The target was the surface-adhesin protein E-like domain-containing protein.

Target sequence: MKKLCLFLMLFSFTAITHAEEKKPLTEAELASQAKEVEVMLSNPKIGAQFTPLSKTDEDNTIGYSYLDKNSIKLHPYNNKIRIFKEVSNYVPALVQNIDNVKTPYHTVVINYYANCDKKEIAKGKIELIENYFAEGKLINTIDIPSRWMRAEKGDEKHKLMVIACSLPLNS

Starting minibinder: MTEDERFAREREAYLDELEREYPEIMSPEIREYLHFLLVQATGPDGPLEPEERERALAKYRAQIRALLREIREYARRAA

All structures and effects described here came from computation, not from experimental measurement.

The first mutant carried L67F, in the binder's third helix, where Leu67 had rested against the target's Leu167. The modelled interface deteriorated sharply. Phe67 kept that contact and also reached the target's Ile163, while the binder's Glu29 gained a hydrogen bond to target His158 and its Tyr33 lost touch with target Lys159. The larger ring may have disturbed the fit nearby, though the contacts hardly explain so large a loss. The starting sequence remained the working design.

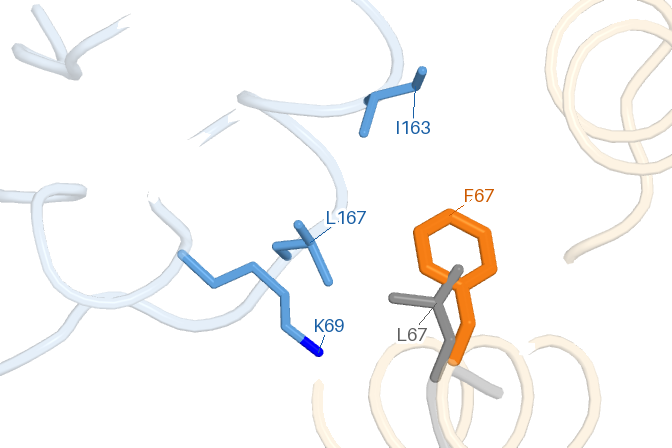
L67F near target Lys69, Ile163 and Leu167, with the old side chain in gray, the new one in orange and target residues in blue. These views use one predicted model apiece and draw its polar contacts as dashes; the text goes by what most predictions agree on, which may be fewer bonds.

Q63K, one turn earlier in the same helix, replaced a glutamine that lay against Gly47 in a target loop. This mutant was predicted to bind much worse and was dropped. Lys63 still touched Gly47 and added a hydrogen bond to the backbone of target Ile46. The contacts offered no clear cause, but a positive charge may be costly to shield from water here.

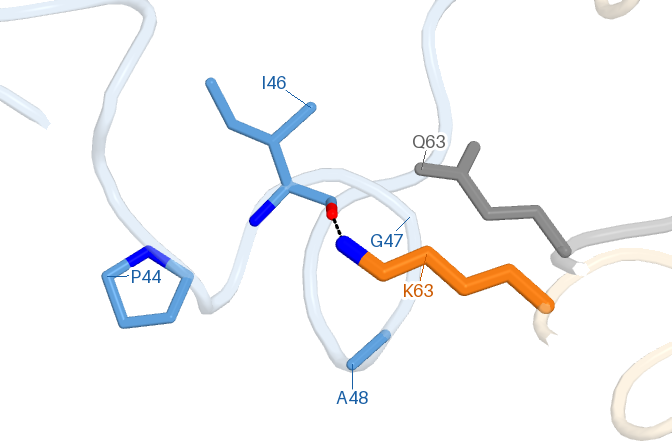
Q63K beside target Ile46, Gly47 and Ala48.

I30V/F36Y altered the binder's second helix. Ile30 had only grazed the target's Val162, Ile163 and Ser166, whereas Phe36 had sat against its strand residues Pro52 and Leu53. Predicted affinity was far lower, and the pair was rejected. The mutant could not be placed reliably on the target, so neither the shorter side chain at 30 nor the added hydroxyl at 36 could be singled out.

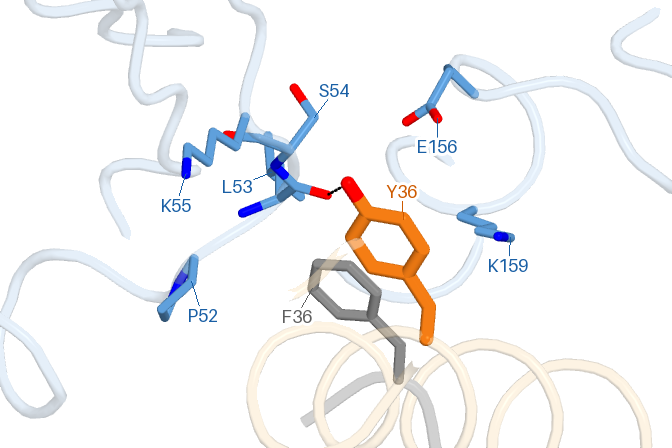
F36Y with target Pro52, Leu53, Ser54 and Lys159.

Y33S/Y74K replaced two tyrosines. In the second helix, Tyr33 had hydrogen-bonded to the target's Thr51 and Pro52 backbone and leaned on its Lys159 and Ile163. In the third, Tyr74 had hydrogen-bonded to target Arg82 and lain against that residue, Leu167 and Pro168. The combination was predicted to be very harmful and was not kept. No trustworthy bound arrangement emerged. Serine lacks tyrosine's reach and lysine could repel Arg82, so either might have been responsible.

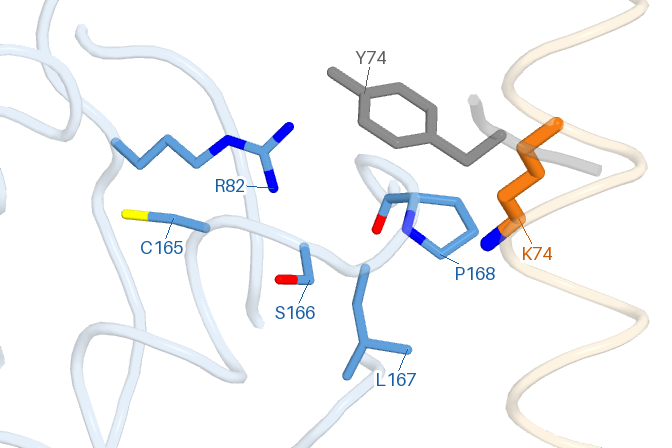
Y74K near target Arg82, Leu167 and Pro168, with the mutant overlaid on the earlier design's pose.

F36Q changed only the ring that covered the target's Pro52 and Leu53. The modelled interface deteriorated greatly, leaving the working design as it was. Gln36 merely brushed target Lys159, and although the binder's Tyr33 picked up Leu53, it lost its hydrogen bond to Thr51. A flexible, polar amide was probably a poor substitute for a flat hydrophobic ring on this patch.

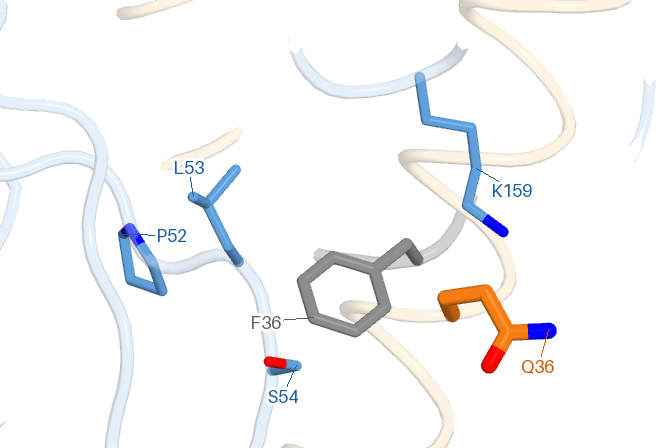
F36Q among target Pro52, Leu53, Ser54 and Lys159.

L37R/L67E put charges in place of two leucines: Leu37, which had touched the target's Pro52, and Leu67, which had touched its Leu167. The mutant was predicted to bind far worse and was set aside. The binder shifted, with Arg37 hydrogen-bonding to the backbone of target Gly47 but also approaching the positive Lys69. Glu67 formed a salt bridge with that lysine, while the binder's Glu70 lost its own, and Tyr33 lost its bond to the Pro52 backbone. The new polar contacts apparently did not repay the disruption, though the two replacements could not be judged separately.

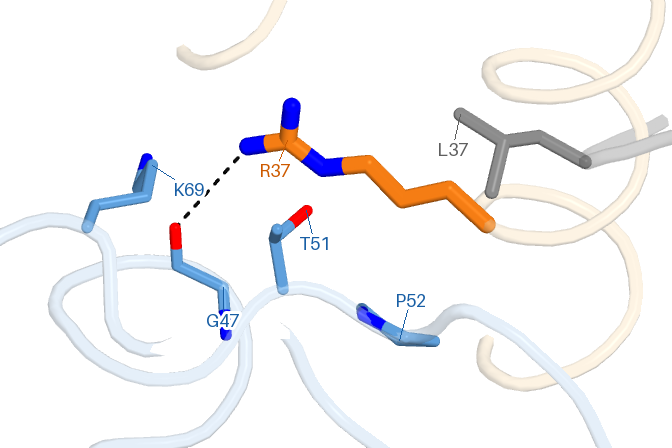
L37R with target Gly47, Thr51, Pro52 and Lys69.

E29D shortened an acidic side chain in the second helix that had rested on the target's Val162. Predicted affinity was higher, and this mutant became the working design. Asp29 stayed against Val162 and hydrogen-bonded to target His158, while the binder's Glu32 gained a salt bridge with target Lys153. The shorter, less flexible side chain probably held its carboxylate in a good position for the histidine without sacrificing packing.

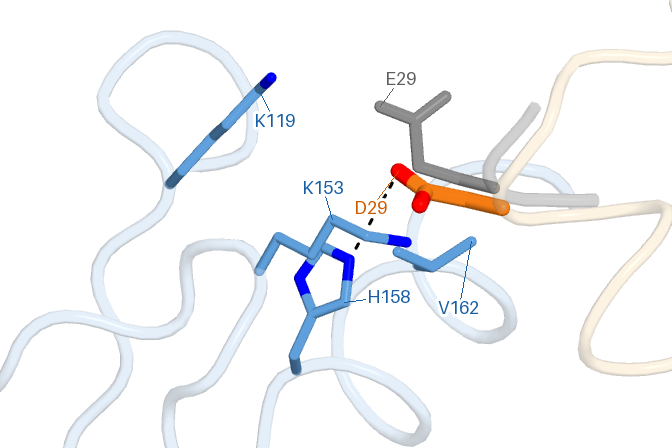
E29D near target Lys153, His158 and Val162.

L48H/Y74E combined a replacement at loop residue Leu48, which had no consistent contact with the target, with one at Tyr74, which had engaged the target's Arg82, Leu167 and Pro168. The modelled interface improved greatly, and both joined Asp29 in the working design. His48 likewise made no lasting contact. Glu74 formed a salt bridge with Arg82 and lay along the target's Ser166, Leu167 and Pro168, although the binder's Arg77 now sat near the like-charged Arg82. The salt bridge was the likelier source of the gain, but neither replacement was tested alone.

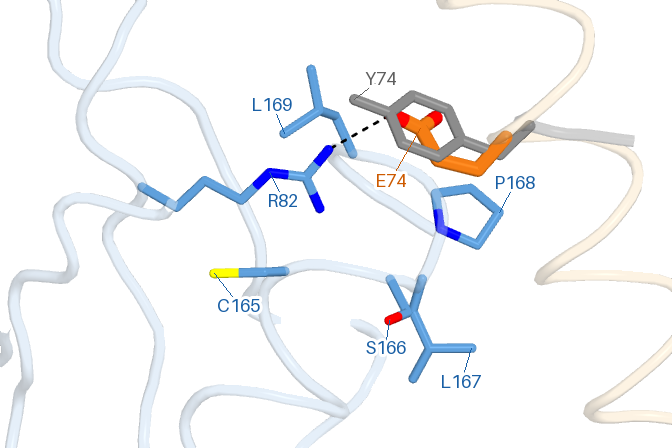
Y74E with target Arg82, Ser166, Leu167 and Pro168.

L67Q put an amide of similar size in place of the leucine that touched target Leu167. It was predicted to be strongly harmful and was discarded. The binder moved, and Gln67 instead lay against the target's Tyr77, hydrogen-bonding to its backbone. The binder's Tyr33 lost its bond to the Pro52 backbone, and Glu70 its salt bridge with target Lys69. Leucine's small hydrophobic contact seemed to help hold the wider interface in register.

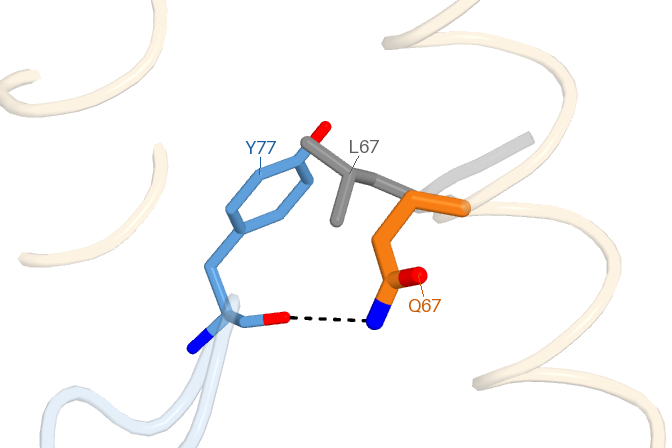
L67Q beside target Tyr77, with the previous binder overlaid on the new pose.

E74W exchanged the glutamate paired with target Arg82 for a large aromatic residue. Predicted affinity was lower, so Glu74 stayed. Trp74 covered the target's Leu167, Pro168 and Leu169, but the salt bridge was gone. Its broad ring may have partly compensated, though even that and the relief of the Arg77–Arg82 repulsion between binder and target were not enough.

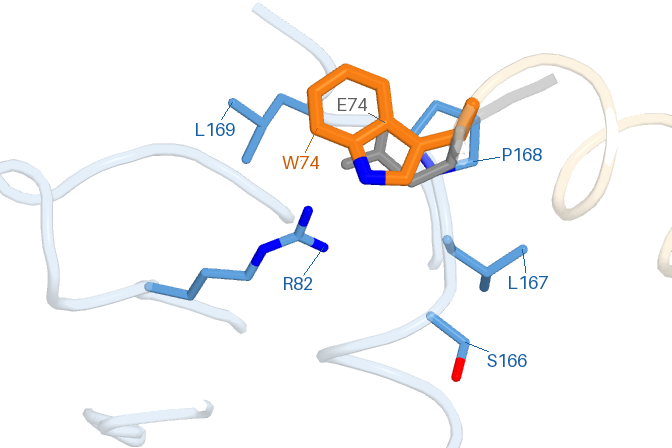
E74W among target Arg82, Leu167, Pro168 and Leu169.

E70Y replaced a third-helix glutamate that formed a salt bridge with the target's Lys69 and touched its Leu167 and Pro168. The mutant was predicted to bind much worse and was not adopted. The binder took up a different position, with Tyr70 against the target's Val162, Cys165 and Ser166. The charge pair had probably helped fix its orientation, something a neutral ring could not do in the same way.

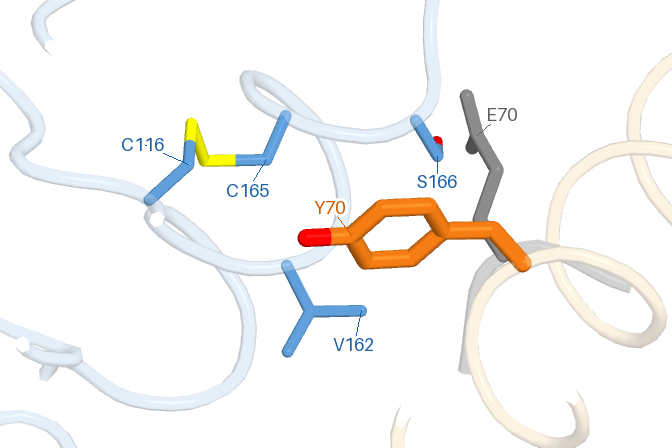
E70Y near target Val162, Cys165 and Ser166, with the previous binder overlaid on the new pose.

E74L returned to the glutamate that paired with target Arg82 and lay along Ser166, Leu167 and Pro168. The modelled interface deteriorated severely, and the working design was unchanged. Leu74 preserved the packing but not the salt bridge, and the binder's Glu52 came near the like-charged Glu38 of the target. Because the packing partners were the same, the result suggested that the carboxylate itself mattered.

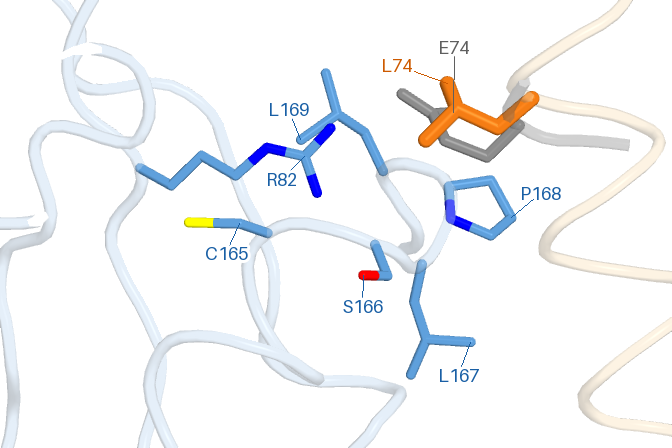
E74L with target Arg82, Ser166, Leu167 and Pro168.

L67R placed a long, positive side chain where leucine met the target's Leu167. Predicted affinity was much lower, and leucine was retained. In a different binding arrangement, Arg67 rested on target Tyr77 and hydrogen-bonded to its backbone, much as glutamine had. With phenylalanine and glutamine also faring badly as single replacements, the site appeared to need both leucine's modest size and its hydrophobicity.

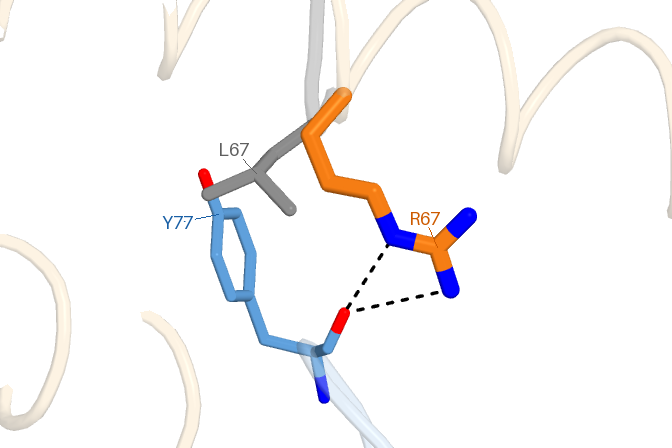
L67R beside target Tyr77, with the previous binder overlaid on the new pose.

Y60D changed a third-helix tyrosine that had no persistent contact with the target. The replacement was predicted to be highly harmful and was left out. Asp60 made no stable contact either, yet the binder sat differently, so direct contacts did not explain the result. Tyr60 may have supported the binder's own fold, and aspartate is also a poor helix former.

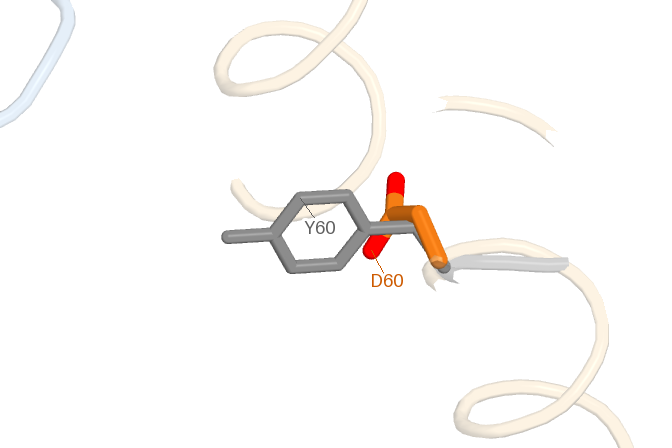
Y60D, with the previous binder overlaid on the new pose and no target residue close enough to be drawn.

Y33M replaced the tyrosine that hydrogen-bonded to the target's Thr51 and Pro52 backbone while touching its Lys159 and Ile163. This mutant was predicted to bind far worse, so Tyr33 remained. Met33 lay against Thr51 and Ile163 without those hydrogen bonds, and neighbouring binder residues gained some packing on Lys159 and Ile163. Packing alone apparently could not replace a rigid ring tipped with a hydroxyl.

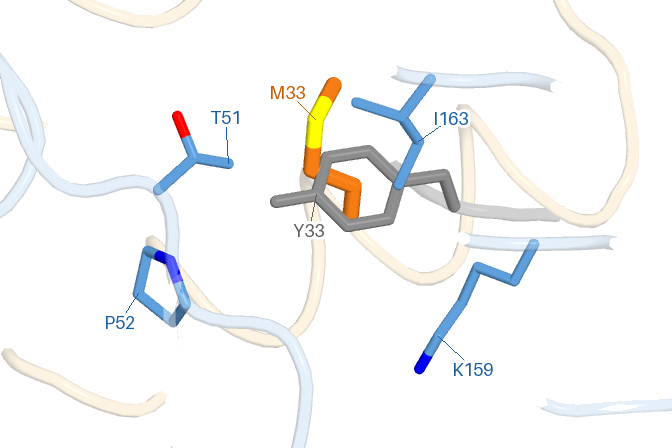
Y33M among target Thr51, Pro52, Lys159 and Ile163.

E32D shortened the second-helix glutamate that paired with the target's Lys153. It was predicted to be harmless but brought no clear gain, and the working design kept Glu32. Asp32 formed the same salt bridge, probably because the flexible lysine could reach a carboxylate at either length.

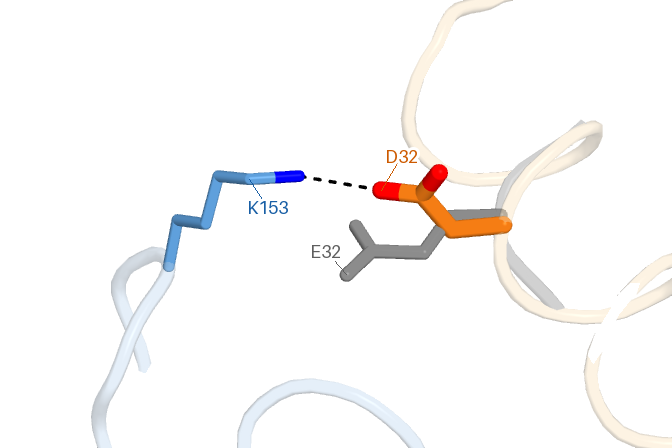
E32D beside target Lys153.

E74M put a flexible, uncharged side chain in place of the glutamate that engaged target Arg82 and the Ser166 to Pro168 stretch. The modelled interface deteriorated markedly, and the mutant was rejected. Met74 only skimmed the target's Cys165 and Ser166. It offered neither a charge for the arginine nor a broad ring for packing, which may explain why it fared worse than tryptophan.

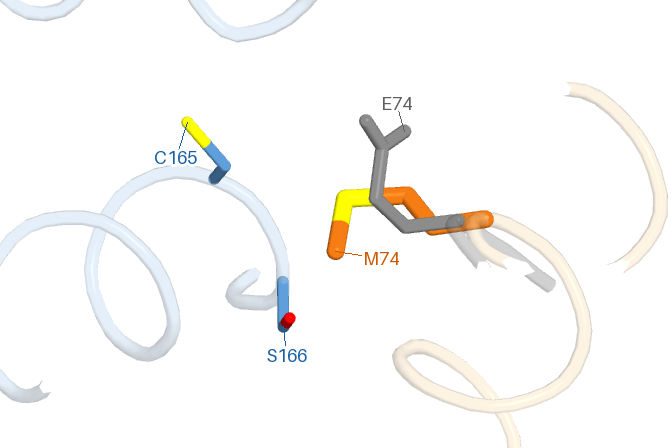
E74M near target Cys165 and Ser166, with the previous binder overlaid on the new pose.

Y33E/F36M replaced both Tyr33, with its hydrogen bonds to the target's Thr51 and Pro52, and Phe36, which by then touched the target's Pro52, Leu53 and Lys159. Predicted affinity was far lower, and neither replacement was kept. The mutant had no dependable placement on the target. Blame could not be divided, but the result agreed with the earlier losses when each ring was removed alone.

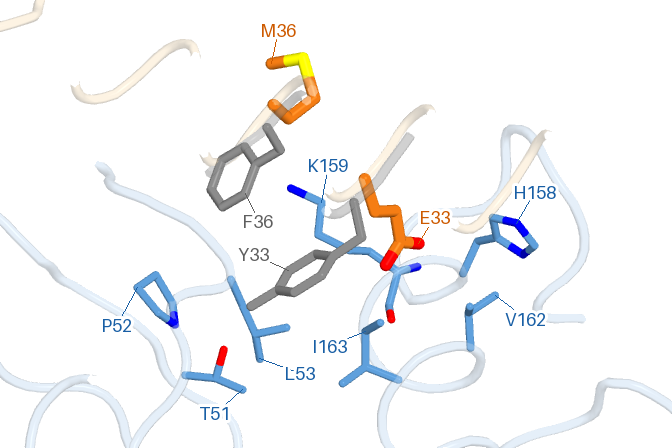
Y33E/F36M near target Thr51, Pro52, Leu53 and Lys159, with the mutant overlaid on the earlier design's pose.

The best design overall was therefore E29D/L48H/Y74E, which had a confidently modelled interface and was predicted to bind far better than the starting minibinder.

Final sequence: MTEDERFAREREAYLDELEREYPEIMSPDIREYLHFLLVQATGPDGPHEPEERERALAKYRAQIRALLREIREEARRAA

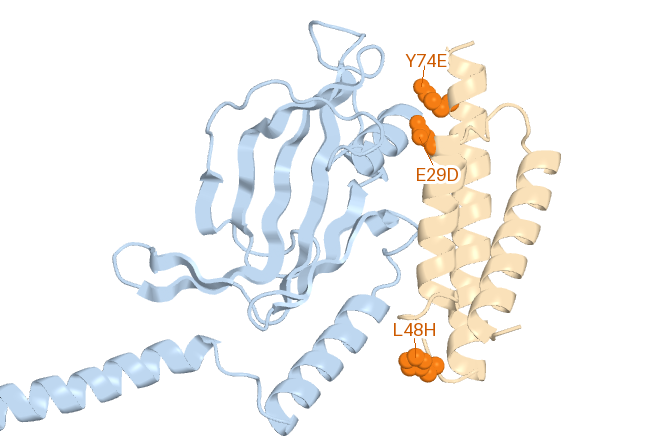
The whole final complex, with the target in pale blue, the binder in pale orange and the side chains that differ from the start as orange spheres.

Taken together, the predictions favored a binder with aromatic and hydrophobic anchors flanked by well-placed acids. On the second helix, they favored tyrosine at 33, both hydrogen-bonding to the target's strand and packing on its helix, and phenylalanine at 36 over the target's Pro52 and Leu53. On the third helix, they favored leucine at 67 against target Leu167 and neutral glutamine rather than lysine at 63. Leu37 and Ile71 added packing, although neither was tested alone.

Among the acids, the predictions favored aspartate at 29 for the target's His158, either aspartate or glutamate at 32 for its Lys153, and glutamates at 70 and 74 for its Lys69 and Arg82. They disfavored trading those last two charges for uncharged bulk, removing the rings at 33 and 36, putting a larger or polar residue at 67, and swapping Tyr60 for aspartate despite its lack of steady target contact. New hydrogen bonds did not reliably raise predicted affinity, and the gains came where polar contacts were added while the existing anchors stayed in place.